Interviewer: This site on general odorant-binding protein 2 from Antheraea pernyi mixes small hydrophobic side chains with histidines and charged groups. A binder has to cover the greasy parts without stranding the polar ones.

The target sequence is: TAEVMSHVTAHFGKALEECRDESGLSPEILNEFKHFWSEDFDVVHRELGCAIICMSNKFSLLKDDTRIHHVNMHDYVKSFPNGEVLSAKMVNLIHNCEKQYDDITDECDRVVKVAACFKVDAKKEGIAPEVAMIEAVIEKY

The starting design, a 65-residue minibinder, is: MKELEEEKKQLFAELEKAQKELEKALPKMSPEEQQLAKFFFQKKAVETYKQVEKLEEEIKKAKKQ

The two are predicted to dock like this:
Amino acid sequence: TAEVMSHVTAHFGKALEECRDESGLSPEILNEFKHFWSEDFDVVHRELGCAIICMSNKFSLLKDDTRIHHVNMHDYVKSFPNGEVLSAKMVNLIHNCEKQYDDITDECDRVVKVAACFKVDAKKEGIAPEVAMIEAVIEKY
Amino acid sequence: MKELEEEKKQLFAELEKAQKELEKALPKMSPEEQQLAKFFFQKKAVETYKQVEKLEEEIKKAKKQ
């Protein structure tokens, strides 16, 4: 649900600063990861794809081909309060998005398109958090 | 190769269907029933993802050859 996703976003987002140099992601594009979910934030910059790869690897969420590790992603989401209600749904949405962009060779370009697809689908499924929900839990991480 | 991809697709479809059925059923359950249903669904999900990862390794091997 959206509440669980707020926890996931808050924790995952803590890795952002560690990944700025590697990705080239400037604060002007995305100052804090919680704003990923903002209606006015366009998930289009290649640097964000590179950052997401770097951040995902901090938590062992990707395989060696930079596609999600299904068990690890499931277990990661499940680990958050009430995470069991979201874990399979999140993995399935990401998997379905990855299939749509499987032919993109550049890993950063592919991942940013997958992330954009995920944001849209998560909003359609009612699991996209409001930024205020993320702010409410961000101190826990 | 197509058989492995189709098997993977079926595994995801079955899990997604089970997820949606669980979501519909949960409001009708007691808290104890909800805990039990979630436990079994999570067990099924993990088993499914392990099968998917195994199939993906098989597909990867087939493409290298």
């Amino acid at each position: 649900t959206a509440e669980v996703m707020s926890h996931v976003t808050a924790h995952f987002g803590k890795a952002l600063e560690e990944c700025r140099d590697e990705s080239g992601l400037s604060p002007e594009i995305l100052n804090e990861f919680k704003h990923f979910w903002s209606e006015d934030f366009d998930v289009v910059h290649r640097e964000l794809g590179c950052a997401i790869i770097c951040m995902s690897n901090k938590f062992s969420l990707l395989k060696d081909d930079t596609r999600i590790h299904h068990v690890n992603m499931h277990d990661y989401v499940k680990s958050f309060p009430n995470g069991e209600v979201l874990s399979a749904k999140m993995v399935n949405l990401i998997h379905n998005c990855e299939k749509q962009y499987d032919d993109i060779t550049d890993e950063c370009d592919r991942v940013v398109k997958v992330a954009a697809c995920f944001k849209v689908d998560a909003k359609k499924e009612g699991i996209a958090p409001e930024v205020a929900m993320i702010e409410a839990v961000i101190e826990k991480y | 190769m197509k058989e492995l991809e189709e098997e993977k697709k079926q595994l995801f479809a079955e899990l997604e269907k089970a997820q949606k059925e669980l979501e519909k059923a949960l409001p009708k359950m007691s808290p104890e029933e909800q805990q039990l249903a979630k436990f079994f669904f999570q067990k099924k999900a993990v088993e499914t993802y392990k099968q998917v990862e195994k199939l993906e390794e098989e597909i990867k091997k087939a493409k290298k050859q």

What kind of evidence do we have?

Designer: Every structure and binding outcome here is a computed estimate, and none is measured. Each candidate makes one change to the working design, the best so far, and is compared with it.

Interviewer: What is the verdict on E53Y, in the binder's second helix?

Designer: Strongly detrimental, by prediction. Glu53 forms a salt bridge with target Lys63 and hydrogen-bonds to the side chain and backbone of target His70. With tyrosine, the binder has no reliable placement. A bulky ring probably cannot replace a compact carboxylate here.

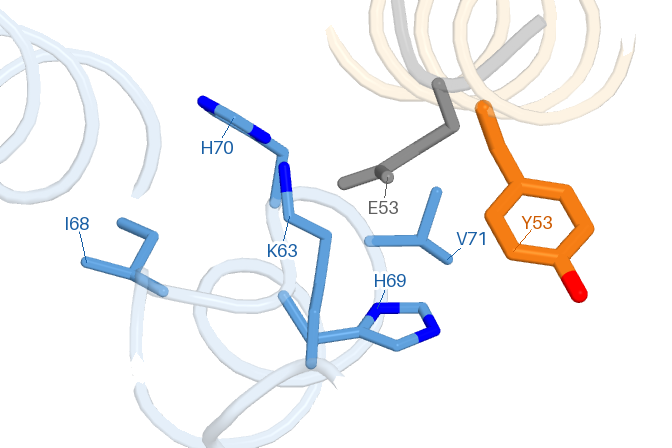
E53Y, with the old side chain gray, the new one orange, and target residues including Lys63, His69 and His70 blue. Each close-up shows one of several predicted models, with close polar atoms joined by dashes; the text follows the consensus of the predictions, so the two can differ.

Interviewer: Would ordering F12S, in the first helix, give me a better binder?

Designer: No, a worse one is predicted. Phe12 rests against target His70, Asn92 and His95, and the serine version cannot be positioned with confidence. Serine is presumably too small to cover that surface.

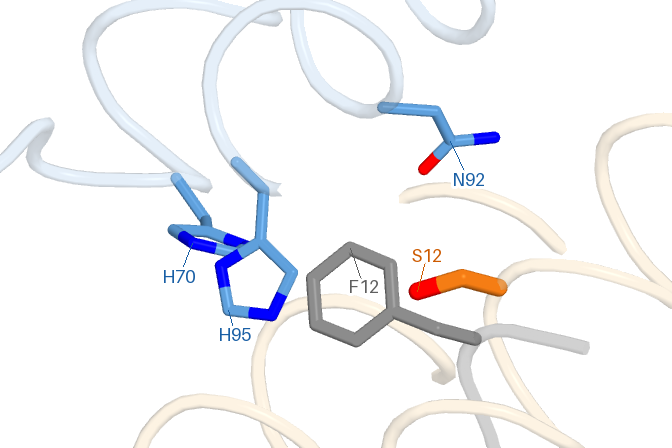
F12S beside target His70, Asn92 and His95.

Interviewer: Does V52I make this a weaker binder?

Designer: No, predicted binding is essentially unchanged. Val52, in the second helix, sits against target His70, which isoleucine only grazes. New contacts elsewhere, including a salt bridge from binder Lys38 to target Glu84, bring no net gain, so valine stays.

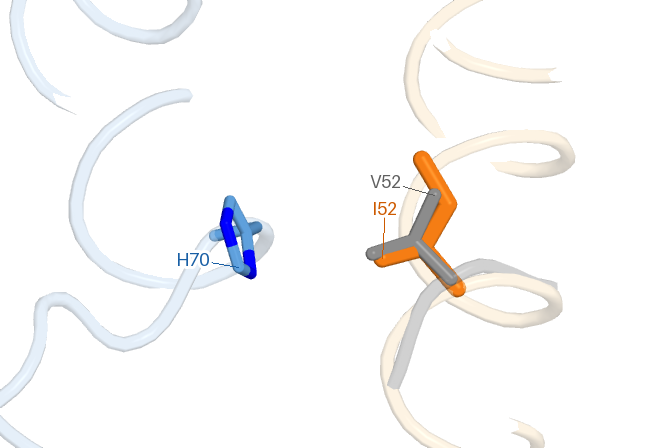
V52I beside target His70.

Interviewer: Does E16S make the binder stickier?

Designer: No, it is modelled as about equally sticky. Glu16, in the first helix, merely brushes target Asn92 and Asn96, and serine brushes only Asn92. There seems to be little at stake, and the change is not kept.

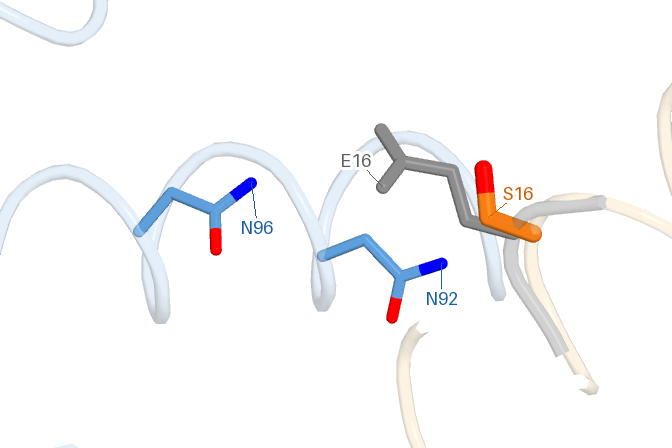
E16S beside target Asn92 and Asn96.

Interviewer: How does binding shift, if at all, with E53D?

Designer: It hardly shifts in the prediction. The shorter aspartate keeps the salt bridge to target Lys63 and the hydrogen bonds to His70, adding others to target His69 and the backbone of Val71. Either acid appears to suit this spot, and the starting sequence remains the working design.

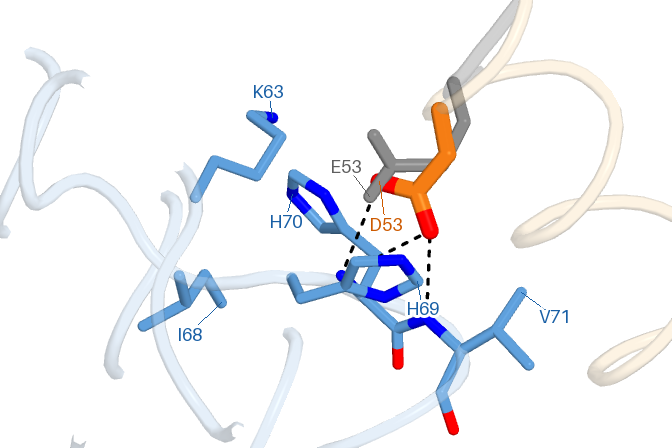
E53D among target Lys63, His69, His70 and Val71.

Interviewer: Your verdict on Q19W?

Designer: Strongly beneficial, as computed. Gln19, in the first helix, leans only on target Lys89, whereas tryptophan spreads across target Val85, Ala88, Lys89 and Asn92. Binder Glu23 also gains contact with that valine. The broad ring likely buries nonpolar surface that glutamine leaves exposed. Trp19 enters the working design.

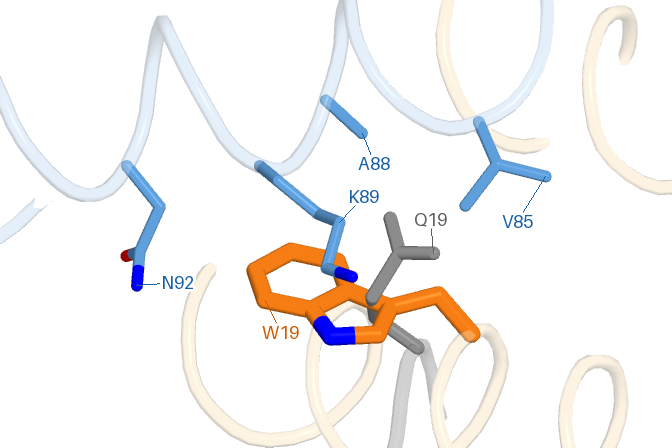
Q19W with target Val85, Ala88, Lys89 and Asn92.

Interviewer: With Trp19 in place, would E53D give me a better binder?

Designer: No, an equivalent one is expected. Aspartate again adds hydrogen bonds to target His69 and the Val71 backbone, but here it gives up the salt bridge to target Lys63. The effects may offset each other. Glu53 stays.

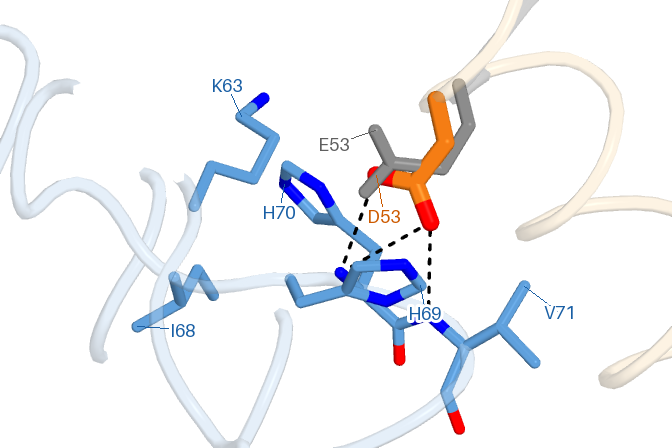
E53D in the Trp19 design, with target Lys63, His69, His70 and Val71.

Interviewer: Does W19E weaken binding?

Designer: Yes, predicted binding is far weaker. Glutamate hydrogen-bonds to target Asn92 and the Lys89 backbone, but abandons target Val85 and Ala88. As with glutamine, a polar side chain seems a poor substitute for broad hydrophobic cover. Trp19 is retained.

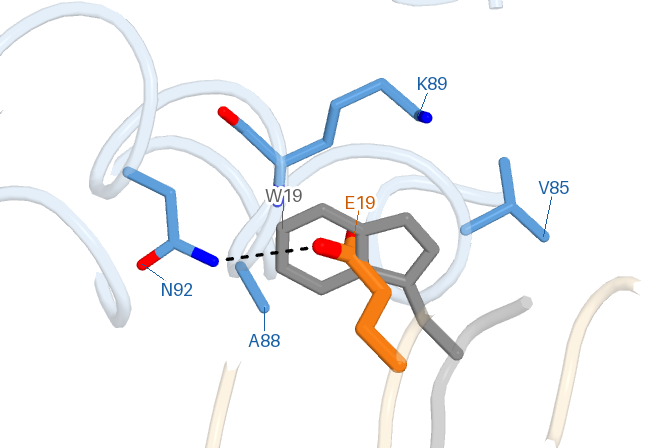
W19E with target Val85, Ala88, Lys89 and Asn92.

Interviewer: Is the binder stickier with V52Y?

Designer: No, it is predicted to be far less sticky. Valine fits against target His70, while the tyrosine candidate finds no convincing binding arrangement. Since isoleucine is tolerated, I suspect the ring is too large for the space.

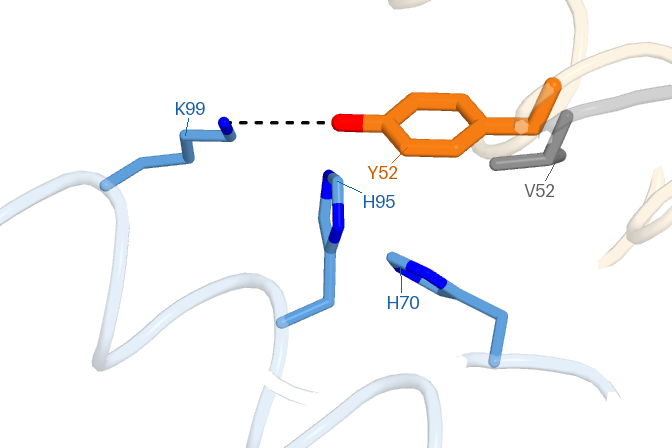
V52Y near target His70, His95 and Lys99.

Interviewer: Can you tell me how binding shifts with F12V?

Designer: Sharply downward, in the prediction. Phenylalanine covers target His70, Asn92 and His95, and with valine the complex becomes uncertain. Taken with serine, this suggests that being hydrophobic is not enough, and that the ring's reach or flat face matters.

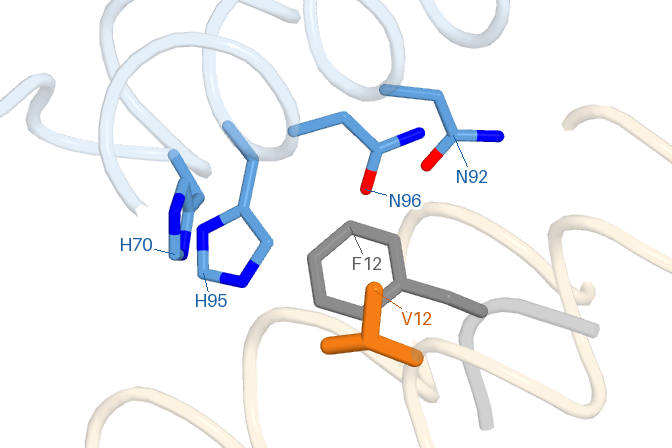
F12V near target His70, Asn92, His95 and Asn96.

Interviewer: And the verdict on E56Q?

Designer: Highly detrimental, as modelled. Glu56, in the second helix, pairs with target Lys63 and lies against His70. Glutamine has nearly the same shape, yet yields no dependable placement, which points to the negative charge as the important feature.

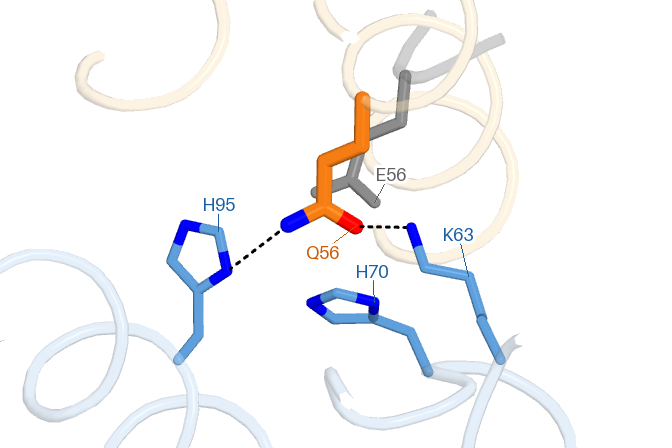
E56Q near target Lys63, His70 and His95.

Interviewer: Would ordering E23Y improve on what I have now?

Designer: No, expect a much worse binder. Glu23, in the first helix, touches target Val85 and forms a salt bridge with Lys89. Tyrosine makes no lasting contact, and binder Trp19 loses its hold on target Val85, Ala88 and Lys89. The glutamate may help keep the tryptophan seated.

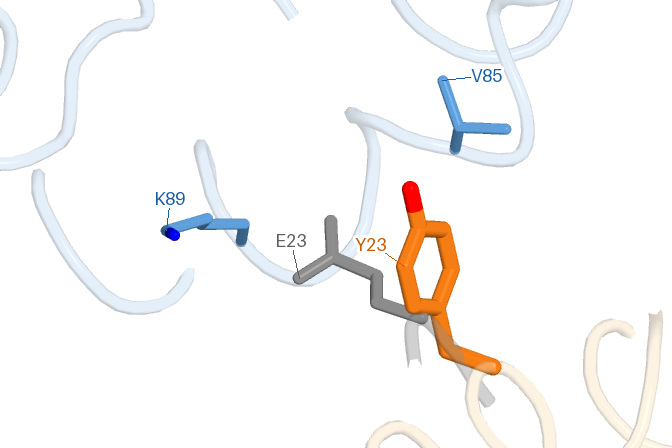
E23Y with target Val85 and Lys89.

Interviewer: Does E23L make it a weaker binder?

Designer: Yes, far weaker by prediction. Leucine cannot form glutamate's salt bridge to target Lys89, and the modelled complex is too uncertain to read new contacts from. Both replacements are consistent with a need for that charge pair, so Glu23 stays.

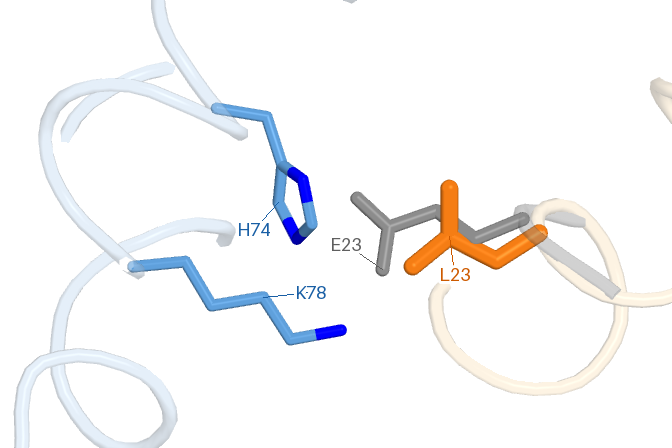
E23L, with the old binder laid onto the new pose, near target His74 and Lys78.

Interviewer: Does Y49F make it stickier?

Designer: Yes, it is computed to be stickier. Tyr49, in the second helix, nestles among target His70, Val71, His74 and Val91 and hydrogen-bonds to the backbone of Ala88. Phenylalanine keeps that packing and replaces the hydrogen bond with nonpolar contact to the same alanine. Perhaps the hydroxyl costs more to strip of water than its bond repays. Phe49 is carried forward.

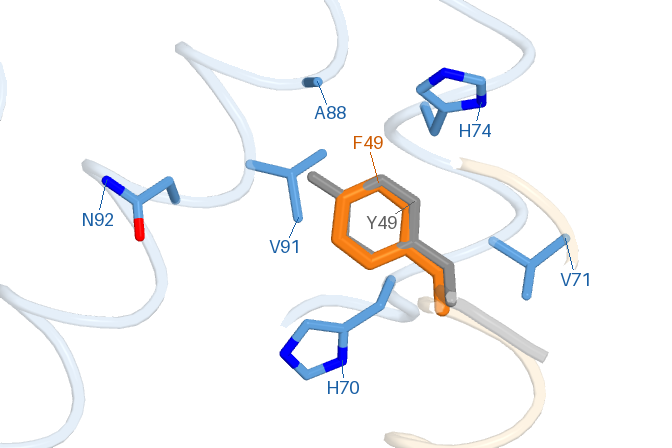
Y49F among target His70, Val71, His74, Ala88 and Val91.

Interviewer: Which way, if any, does V46E move binding?

Designer: Downward, according to the prediction. Val46, in the second helix, skims target His74, Asp75 and Lys78. Glutamate gains a salt bridge to that lysine but sits close to the negative aspartate, and some packing elsewhere disappears. Those costs plausibly outweigh the new pair, so valine stays.

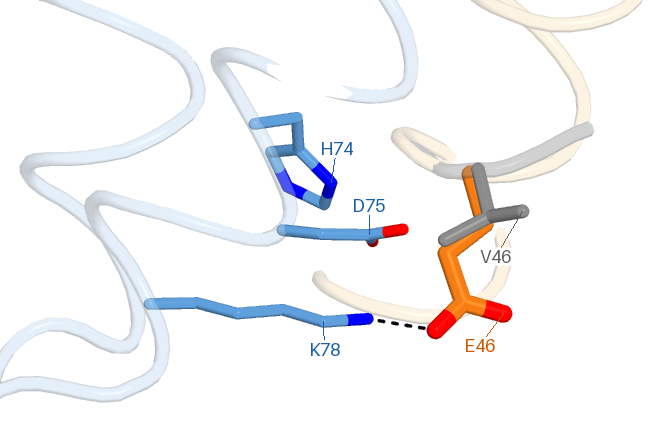
V46E beside target His74, Asp75 and Lys78.

Interviewer: What is the verdict on K8E?

Designer: Beneficial, by prediction. Lys8, in the first helix, scarcely reaches target His95. Glutamate rests against that histidine, hydrogen-bonds to it and pairs with target Lys99. Binder Glu56 also switches from target Lys63 to Lys99, while the binder's own Lys63 pairs with target Asp102. An acid likely suits the positive charge of target Lys99 better than another lysine does. Glu8 joins the working design.

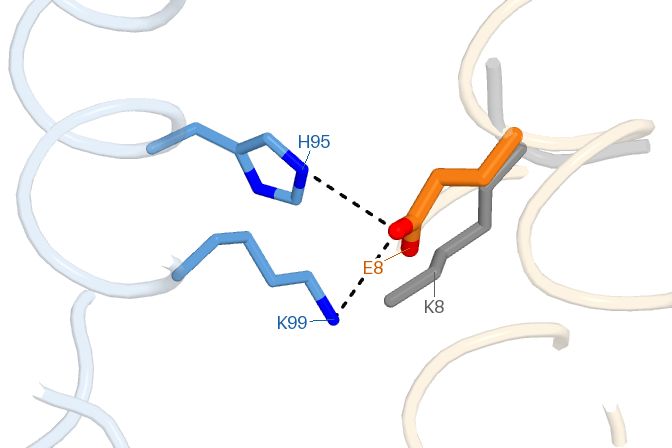
K8E with target His95 and Lys99.

Interviewer: Would adding E53D to that design give me a better binder?

Designer: No, the predicted binding is equivalent. Aspartate again trades the salt bridge with target Lys63 for hydrogen bonds to target His69 and the Val71 backbone. Binder Glu57 picks up that lysine, while binder Lys60 loses target Asp65. The contacts rearrange without evident benefit, so Glu53 stays.

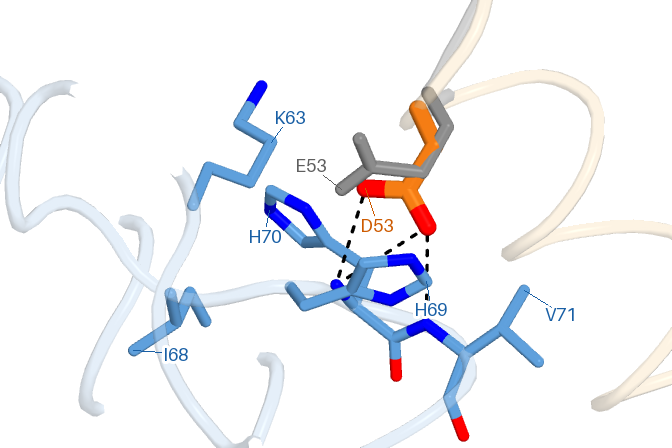
E53D in the Glu8 design, with target Lys63, His69, His70 and Val71.

Interviewer: Which design comes out best overall?

Designer: The one carrying K8E, Q19W and Y49F. It is predicted to bind far better than the start, with a confidently modelled interface.

Its sequence is: MKELEEEEKQLFAELEKAWKELEKALPKMSPEEQQLAKFFFQKKAVETFKQVEKLEEEIKKAKKQ

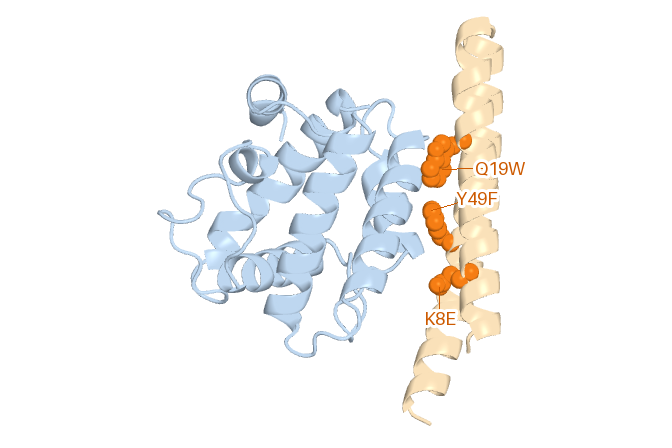
The final complex, with the target pale blue, the binder pale orange, and the side chains from K8E, Q19W and Y49F as orange spheres.

Interviewer: So what does this target want from a binder?

Designer: The predictions favor an aromatic core: Trp19 across target Val85, Ala88 and Lys89, Phe12 against target Asn92 and His95, and Phe49 among target His70, Val71, His74 and Val91.

Around it, they favor acids facing the target's lysines and histidines. Binder Glu8 and Glu56 pair with target Lys99, and binder Glu23 with target Lys89. Binder position 53 takes either glutamate or aspartate, both of which hydrogen-bond to target His70.

On the binder, they argue against small side chains at 12, glutamine or glutamate at 19, tyrosine at 52 or 53, and losing the charge at 23 or 56. They also disfavor glutamate at 46, where reaching a target lysine means approaching a target aspartate.